Researcher: The target is an anti-sigma factor antagonist from Desulfovibrionaceae: MELIVTTTGPVTVLKIDGRLDSGSSKELEDKVMGVVTGGATKVVMDFGGVDYINSSGLRVLLMAFQHLKRGGGMLHLCDIKDYMREVFEISGYNELFPIFPDQAQAVAGFKG

The starting nanobody, numbered sequentially like the target, is: EVQLVESGGGLVQAGDSLRLSCTASGRTISRRNIAWFRQAPGKEREFVSVILVKFDIADYADSVRGRFSISADSAKNTVYLQMNSLKPEDTAVYYCAVITGFLFLPDLTEDKATHWGQGTQVTVSS

Modelled complex:
Amino acid sequence: MELIVTTTGPVTVLKIDGRLDSGSSKELEDKVMGVVTGGATKVVMDFGGVDYINSSGLRVLLMAFQHLKRGGGMLHLCDIKDYMREVFEISGYNELFPIFPDQAQAVAGFKG
Amino acid sequence: EVQLVESGGGLVQAGDSLRLSCTASGRTISRRNIAWFRQAPGKEREFVSVILVKFDIADYADSVRGRFSISADSAKNTVYLQMNSLKPEDTAVYYCAVITGFLFLPDLTEDKATHWGQGTQVTVSS
């Protein structure tokens, strides 16, 4: 798994490339928690390079959401491909997170 | 409509393994979320394991993680629960169910189930 962290104004963007299995999901968890404890409250996760996720990966998304919400922030998701979209629909995740077509719209979604 | 029948329960010794089966009829399970719950005497029904059959994505209650494994065979329209290293506290009636809604909320609850099997008894003696 490759993970690229960038900032756009007050928004932290995590671009994820590869598979979210048990090992890589731990890596994602550590990075996201580091960003949140560092003060980030507006986080975007870009799934454009993700074509597999297991329960560990889904759990990390929920943990990130809960931590951000507790701190007054929010998690936005973007660039969800057909596989991930169906996983989210079947698991009910599509009702939990704001999901956008791309990073620009996910970042803009914090303006409001 | 889907109908579920559990089988494979029995009396075993602590440390033994047992495999439960949940066979569906009426509709295929290939696009369904199937979960196992269990109810010990005098206790409320609790979540054990869930599988999103299409994607083979599984999760487990902490009390069984590492000991239990859930799998599906879509050709046989059946979900399995492999239970290893069984303990007396695993004694319960085990139910399979069709689950809708959000799977990974803290403690998947039985109110998410739309269809239940009749249950199969598992008894683990010490």
């Amino acid at each position: 798994m490759e993970l690229i962290v960038t900032t756009t104004g007050p928004v932290t963007v995590l671009k994820i490339d590869g598979r979210l299995d048990s090992g890589s999901s731990k890596e994602l968890e550590d990075k996201v928690m580091g960003v949140v404890t560092g003060g980030a409250t507006k986080v975007v996760m870009d799934f454009g390079g993700v074509d597999y996720i297991n329960s560990s990966g889904l759990r990390v998304l929920l943990m990130a959401f809960q931590h951000l919400k507790r701190g007054g922030g929010m998690l936005h998701l973007c660039d969800i491909k057909d596989y991930m979209r169906e996983v989210f629909e079947i698991s009910g995740y599509n009702e939990l997170f704001p999901i956008f077509p791309d990073q620009a719209q996910a970042v803009a979604g914090f303006k409001g | 409509e889907v109908q579920l029948v559990e089988s494979g329960g029995g009396l075993v010794q602590a440390g033994d393994s047992l495999r439960l089966s949940c066979t569906a009829s009426g509709r295929t399970i290939s696009r369904r979320n199937i979960a196992w719950f269990r109810q010990a005497p005098g206790k409320e029904r609790e979540f054990v394991s869930v599988i999103l059959v299409k994607f083979d994505i599984a999760d487990y209650a902490d009390s069984v993680r590492g000991r239990f494994s859930i799998s599906a065979d879509s050709a046989k329209n059946t979900v399995y629960l492999q239970m290893n290293s069984l303990k007396p506290e695993d004694t319960a009636v085990y139910y399979c169910a069709v689950i809708t809604g959000f799977l990974f909320l803290p403690d998947l609850t039985e109110d998410k189930a739309t269809h239940w099997g009749q249950g199969t008894q598992v008894t683990v003696s010490s």

Modeller: All the complexes here are modelled, so every binding outcome is a prediction, not a measurement.

Researcher: What do K54S, F55E and D59E do in the binder's CDR2?

Modeller: Predicted affinity is far lower, and no reliable complex emerges. Originally, binder K54 and D59 form salt bridges with target E86 and R59, while F55 lies against target Y83, E86, V87 and I90. Serine removes a positive charge and E55 brings a negative one near E86, plausibly a poor combination, though the substitutions aren't tested separately.

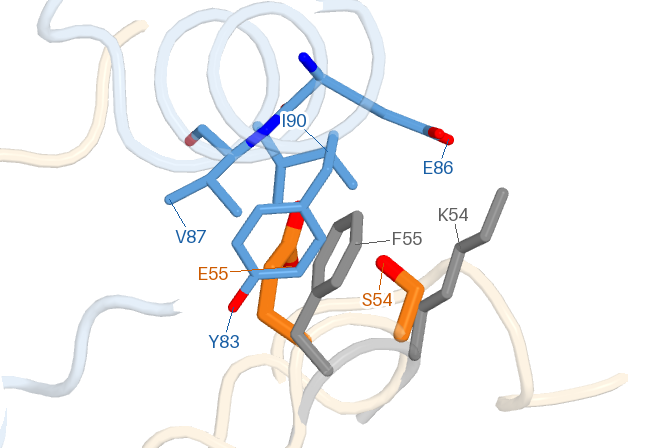
F55E and K54S, overlaid on the earlier pose, near target Y83, E86, V87 and I90, with old side chains gray, new ones orange and target residues blue. Each close-up shows one of several predicted models, with close polar atoms joined by dashes; some don't hold up in repeat predictions, and the text doesn't count them.

Researcher: And R31K in CDR1, with D59H and, in CDR3, P106Q?

Modeller: The calculation strongly disfavors this mutant and cannot place it confidently. Binder R31 normally pairs with target E86, and P106 only grazes target L62 and Q66. Lysine keeps the charge at 31, but histidine gives up the acid facing target R59, which may be the costlier change.

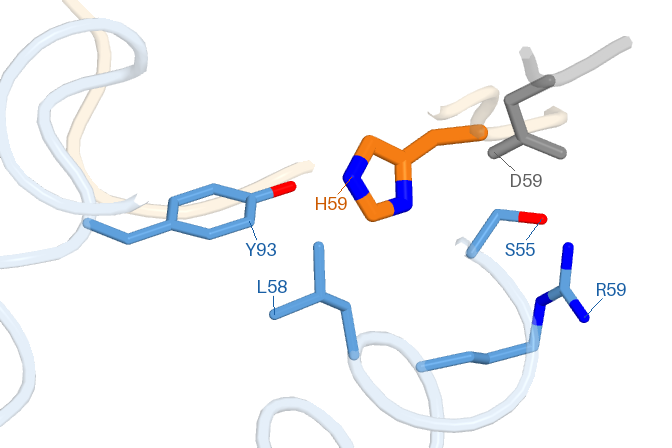
D59H beside target S55, L58, R59 and Y93.

Researcher: How about F55Y with F102P in CDR3?

Modeller: It is more likely to bind, by the model, and becomes the parent sequence. Tyrosine keeps the ring against target Y83, E86 and V87, loses I90, and adds a hydrogen bond to E86. Proline meets target G92 and L96 as phenylalanine does, and may stiffen the loop. Binder N33 gains contact with target I90, L105 reaches target L62, and L103 adds a backbone hydrogen bond to target Y93. Either substitution could be responsible.

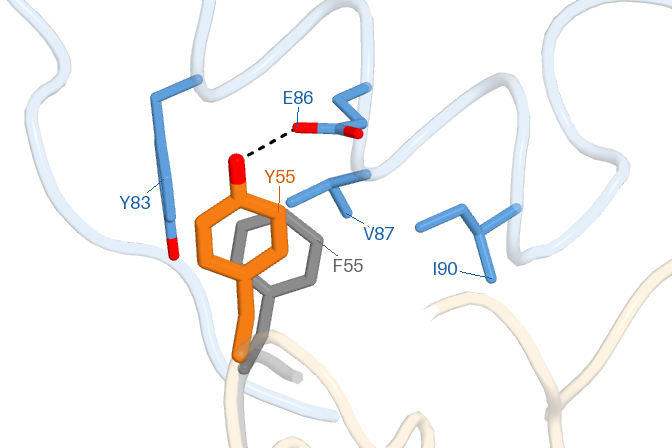
F55Y with target Y83, E86, V87 and I90.

Researcher: What happens with L52S and K54N in CDR2?

Modeller: Predicted affinity is much lower, with no dependable pose. In the parent sequence, L52 covers target I90 and S91, and K54 pairs with target E86. Small, neutral polar side chains would probably sacrifice both the hydrophobic cover and the charge pairing.

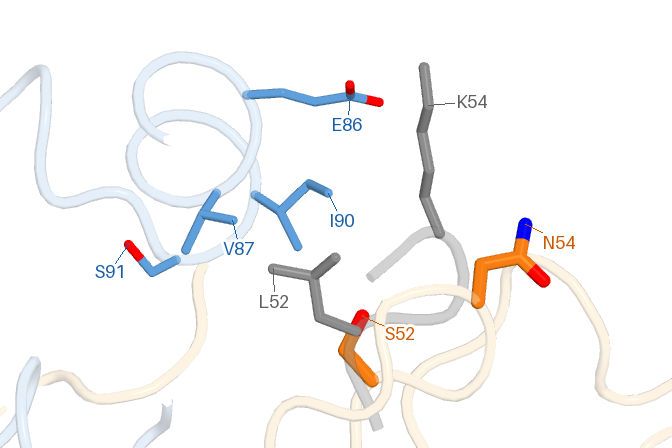
L52S and K54N near target E86, V87, I90 and S91.

Researcher: Suppose CDR1 takes R32A and N33K.

Modeller: That is disfavored by the calculation. Binder position 32 has no consistent contact before or after. K33 keeps asparagine's hydrogen bond to the target I90 backbone and also reaches S91, while binder Y55 gains I90. However, binder F104 loses target S55 and L105 loses target L62, so the cost may lie in how CDR3 sits.

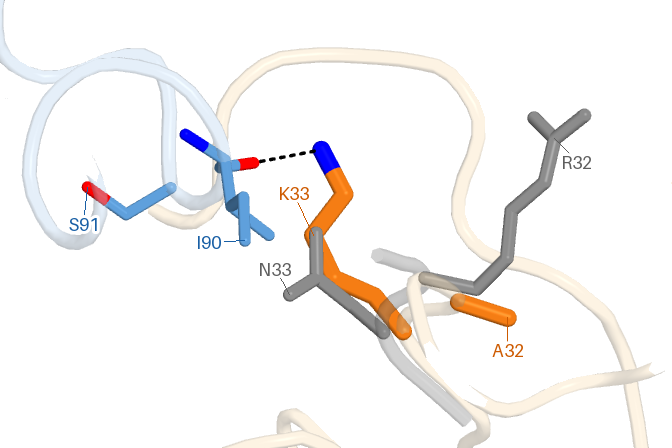
N33K and R32A with target I90 and S91.

Researcher: And N33K paired with G101W in CDR3?

Modeller: This mutant is less likely to bind, by the model. K33 retains the hydrogen bond to target I90 but not the packing. Glycine 101 skims target S91 and G92, and tryptophan, for all its bulk, only brushes S91. Binder I57 trades target V87 for L58, D59 leaves target S55, and F104 and L105 gain target R59 and L96. These mixed shifts give no clear cause.

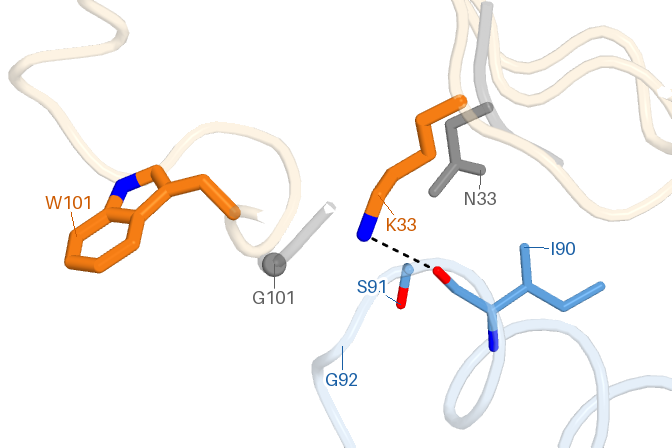
N33K and G101W near target I90, S91 and G92.

Researcher: What about R32I and P102T?

Modeller: The calculation heavily disfavors them and finds no convincing pose. Binder R32 has no lasting target contact, whereas P102 rests against target G92 and L96. Threonine adds polarity there and frees the backbone, which may unsettle CDR3, although isoleucine could also disturb CDR1.

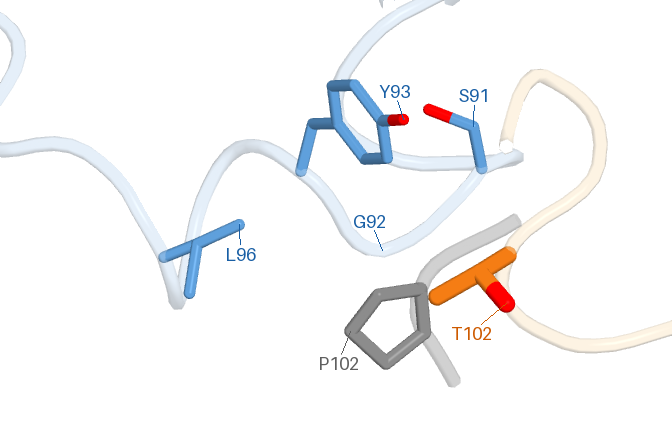
P102T beside target S91, G92, Y93 and L96.

Researcher: How does K54R fare with L103Y in CDR3?

Modeller: Predicted affinity is far lower, and the placement is uncertain. Arginine preserves the charge facing target E86. Binder L103 sits against target S91 and makes backbone hydrogen bonds with S91 and Y93, so a larger ring might push that close-fitting stretch apart.

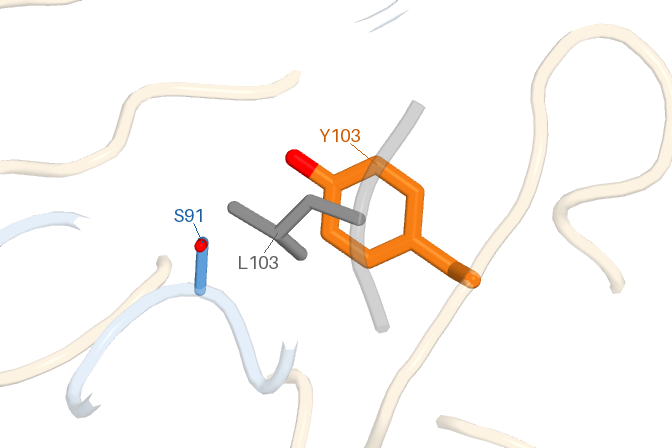
L103Y near target S91, overlaid on the earlier pose.

Researcher: Take R32A and G101W together with I57M in CDR2.

Modeller: By the model, binding is much less likely, and no trustworthy complex forms. Of the replaced binder residues, only I57 makes substantial contact, with target N54, S55 and V87. R32A and G101W each appear in an earlier disfavored mutant, so methionine need not be the cause.

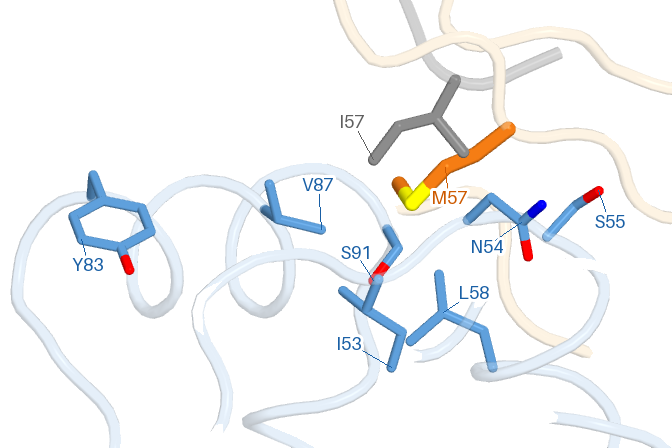
I57M among target I53, N54, S55, L58, Y83, V87 and S91.

Researcher: What if I57M comes with N33K and, in CDR3, T109D?

Modeller: Predicted affinity is higher, making this the parent sequence. Flexible, nonpolar M57 keeps target N54 and exchanges S55 and V87 for L58. K33 still hydrogen-bonds to target I90 but leans against S91, and position 109 makes no stable contact either way. Binder Y55 gains target I90, F104 gains target R59, and D59 leaves target S55. The backbone hydrogen bond from binder A58 moves from target S55 to R59. N33K and I57M also occur in disfavored mutants, so the combination seems to matter.

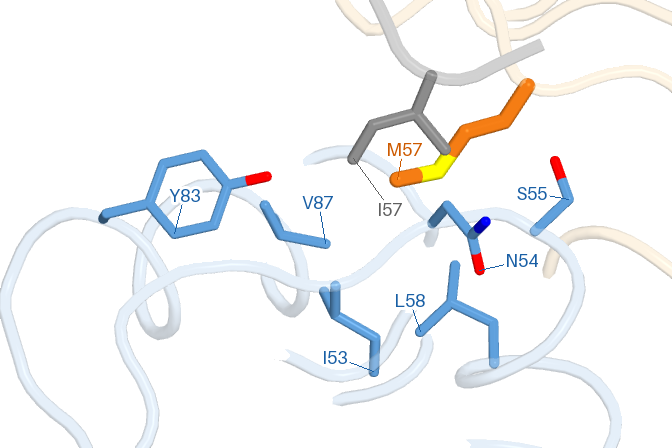
I57M with target I53, N54, S55, L58, Y83 and V87.

Researcher: What do Y55H and P102L give?

Modeller: They are strongly disfavored by the calculation. Histidine keeps target Y83, V87 and the hydrogen bond to E86, but the smaller ring misses I90. Leucine retains target G92 and L96 and adds Y93. Binder K54 also loses target I90, K33 loses target S91, and A58 loses its hydrogen bond to target R59. Poorer cover of I90 and a looser CDR3 are plausible causes.

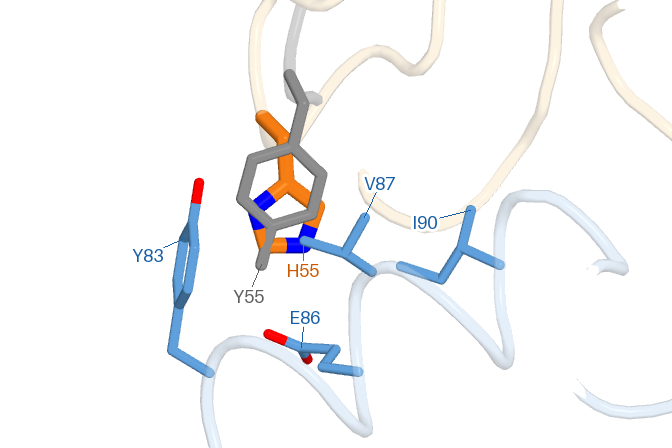
Y55H beside target Y83, E86, V87 and I90.

Researcher: And L52Q with D59N?

Modeller: This mutant is far less likely to bind, by the model, which settles on no pose. Glutamine puts a polar amide where leucine covers target I90 and S91. Asparagine resembles aspartate in shape but cannot form its salt bridge with target R59. Either loss could matter.

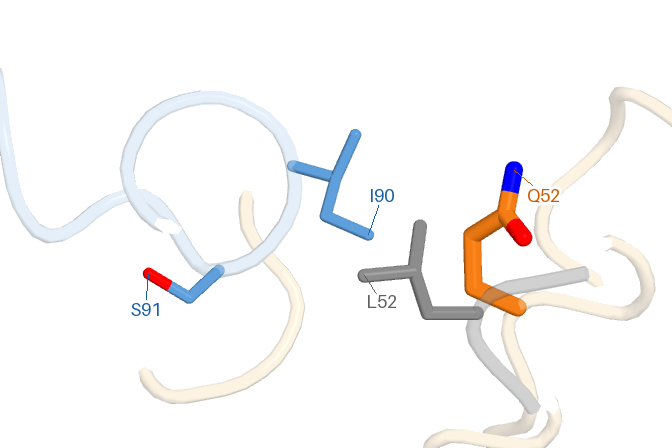
L52Q near target I90 and S91.

Researcher: Consider K54Y and M57H.

Modeller: Predicted affinity is much lower, without a credible complex. Binder K54 lies along target E86 and I90 while pairing with the E86 charge, and M57 touches target N54 and L58. Rigid rings may fit poorly in place of these flexible chains, and tyrosine cannot supply the salt bridge.

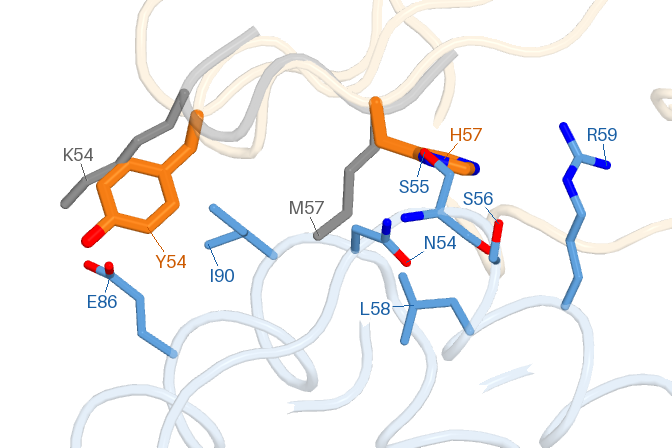
M57H and K54Y, overlaid on the earlier pose, near target N54, S55, S56, L58, R59, E86 and I90.

Researcher: How about K33Q with D56H in CDR2?

Modeller: The calculation favors this mutant, and it is carried forward as the parent sequence. Lysine hydrogen-bonds to the target I90 backbone and rests against S91, whereas glutamine hydrogen-bonds to the backbone of both. Its amide, both donor and acceptor, seems suited to exposed backbone. Binder D56 only grazes target S55 and H56 has no persistent contact, though removing that charge may contribute too.

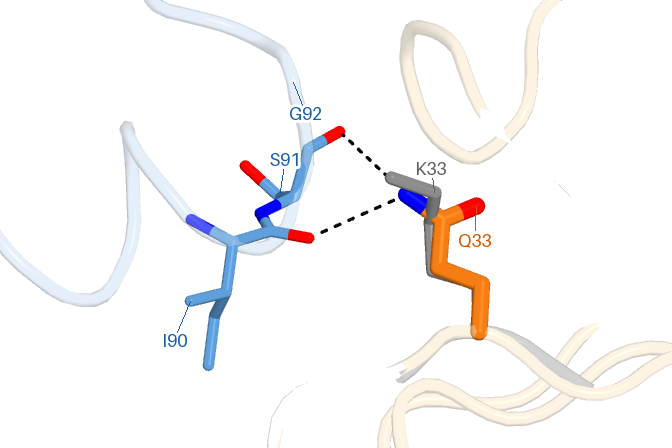
K33Q with target I90, S91 and G92.

Researcher: What comes of K54R with F104L in CDR3?

Modeller: Predicted affinity is lower. Arginine reproduces lysine's contacts with target E86 and I90, including the salt bridge. Binder F104 spans target S55, L58 and R59, but leucine reaches only R59. The lost aromatic surface is the likelier explanation.

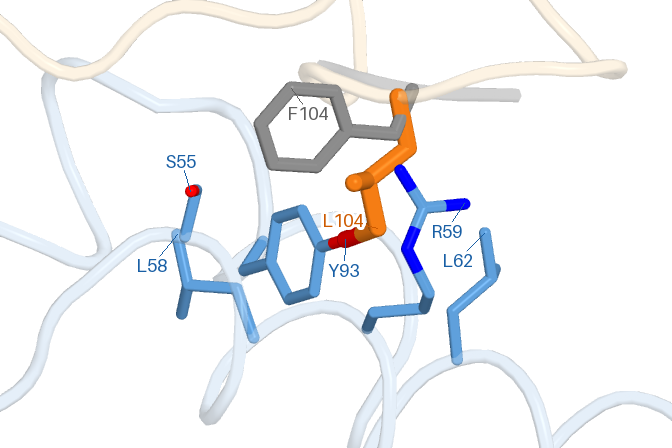
F104L beside target S55, L58, R59, L62 and Y93.

Researcher: And R31K with Y55I?

Modeller: By the model, this pair makes binding much less likely. In the parent sequence, R31 lies against target E86 and I90 and forms salt bridges with E86 and E89, whereas lysine merely brushes I90. Isoleucine keeps target E86 and V87 but loses Y83, I90 and the hydrogen bond. Binder F104 also slips from target S55, L58 and R59 to L62. New contacts from binder D59 to target S55 and L105 to target R59 apparently don't compensate.

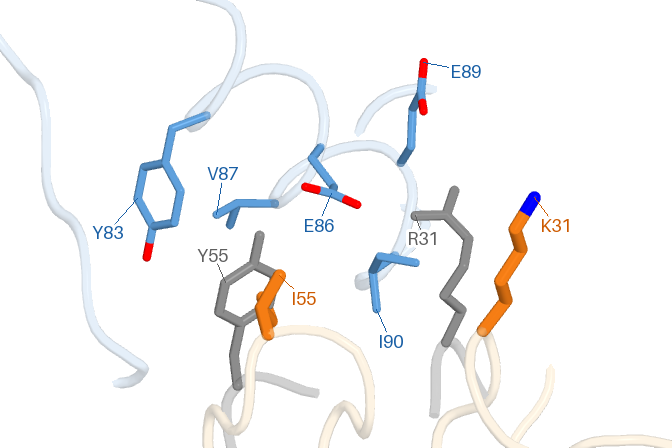
Y55I and R31K near target Y83, E86, V87, E89 and I90.

Researcher: What if R31K comes with L52A and Y55W?

Modeller: The calculation disfavors that by a wide margin. K31 keeps target I90 and the E86 salt bridge but loses E89. Alanine hardly reaches target I90 and leaves S91. Tryptophan covers the same target residues as tyrosine, without the hydrogen bond to E86. Each substitution gives something up, and the losses may add together.

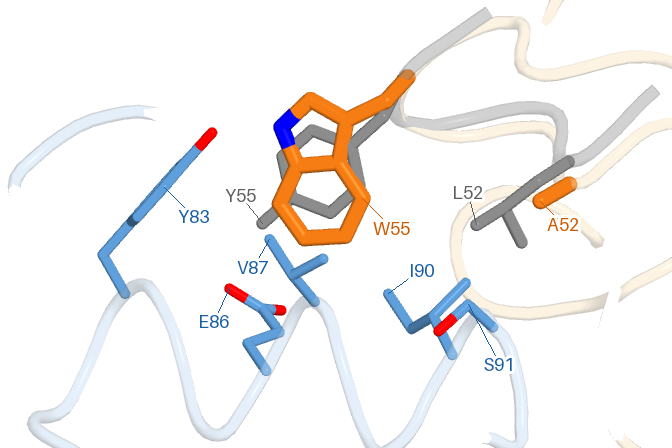
Y55W and L52A with target Y83, E86, V87, I90 and S91.

Researcher: And R31T, Y55F and L103A?

Modeller: Predicted affinity is far lower. Threonine forfeits the salt bridges to target E86 and E89 and only skims I90. Phenylalanine loses target I90 and the hydrogen bond to E86. A103 scarcely meets target S91, and the backbone hydrogen bonds to S91 and Y93 disappear, suggesting that leucine helps seat the loop. Binder Q33 also loses its hydrogen bonds, and F104 leaves target R59.

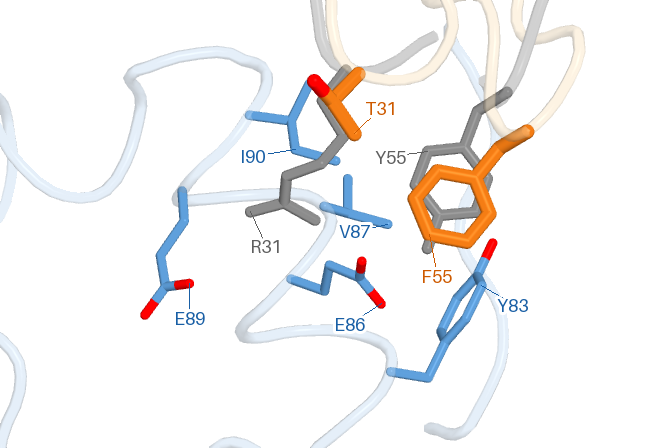
Y55F and R31T near target Y83, E86, V87, E89 and I90.

Researcher: Which design is best overall?

Modeller: The one carrying N33Q, F55Y, D56H, I57M, F102P and T109D. Its predicted affinity is far higher than at the start, and its interface is modelled with confidence. Its sequence is: EVQLVESGGGLVQAGDSLRLSCTASGRTISRRQIAWFRQAPGKEREFVSVILVKYHMADYADSVRGRFSISADSAKNTVYLQMNSLKPEDTAVYYCAVITGPLFLPDLDEDKATHWGQGTQVTVSS

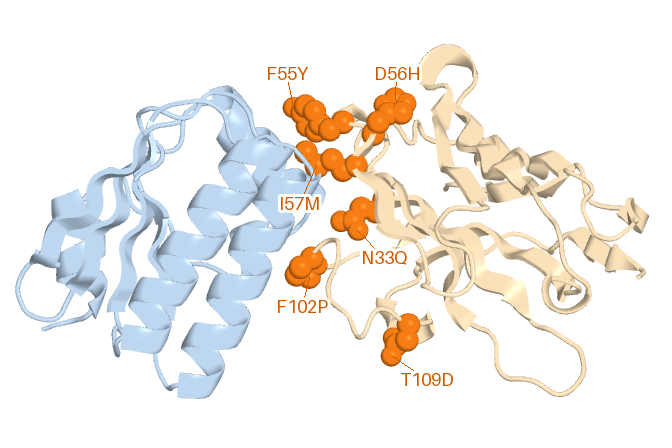
The final complex, with the target pale blue, the binder pale orange and side chains that differ from the start as orange spheres.

Researcher: So what does this target want from a binder?

Modeller: The predictions favor complementary charges around a largely nonpolar center. Binder R31 and K54 meet target E86, with R31 also reaching E89, and D59 pairs with target R59. Binder L52 covers target I90 and S91, while Y55 offers a ring to target Y83, V87 and I90 and a hydrogen bond to E86. The target backbone around I90 to Y93 suits the amide of binder Q33 and the backbone of L103. Nonpolar side chains complete the fit: binder M57 and aromatic F104 near target L58, P102 by target G92 and L96, and L105 against target L62.

The calculation disfavors mutants that remove those charges, shrink L52 or make it polar, replace Y55, P102, L103 or F104, or put tryptophan at 101. Since the substitutions always come in groups, these preferences are inferences about individual positions.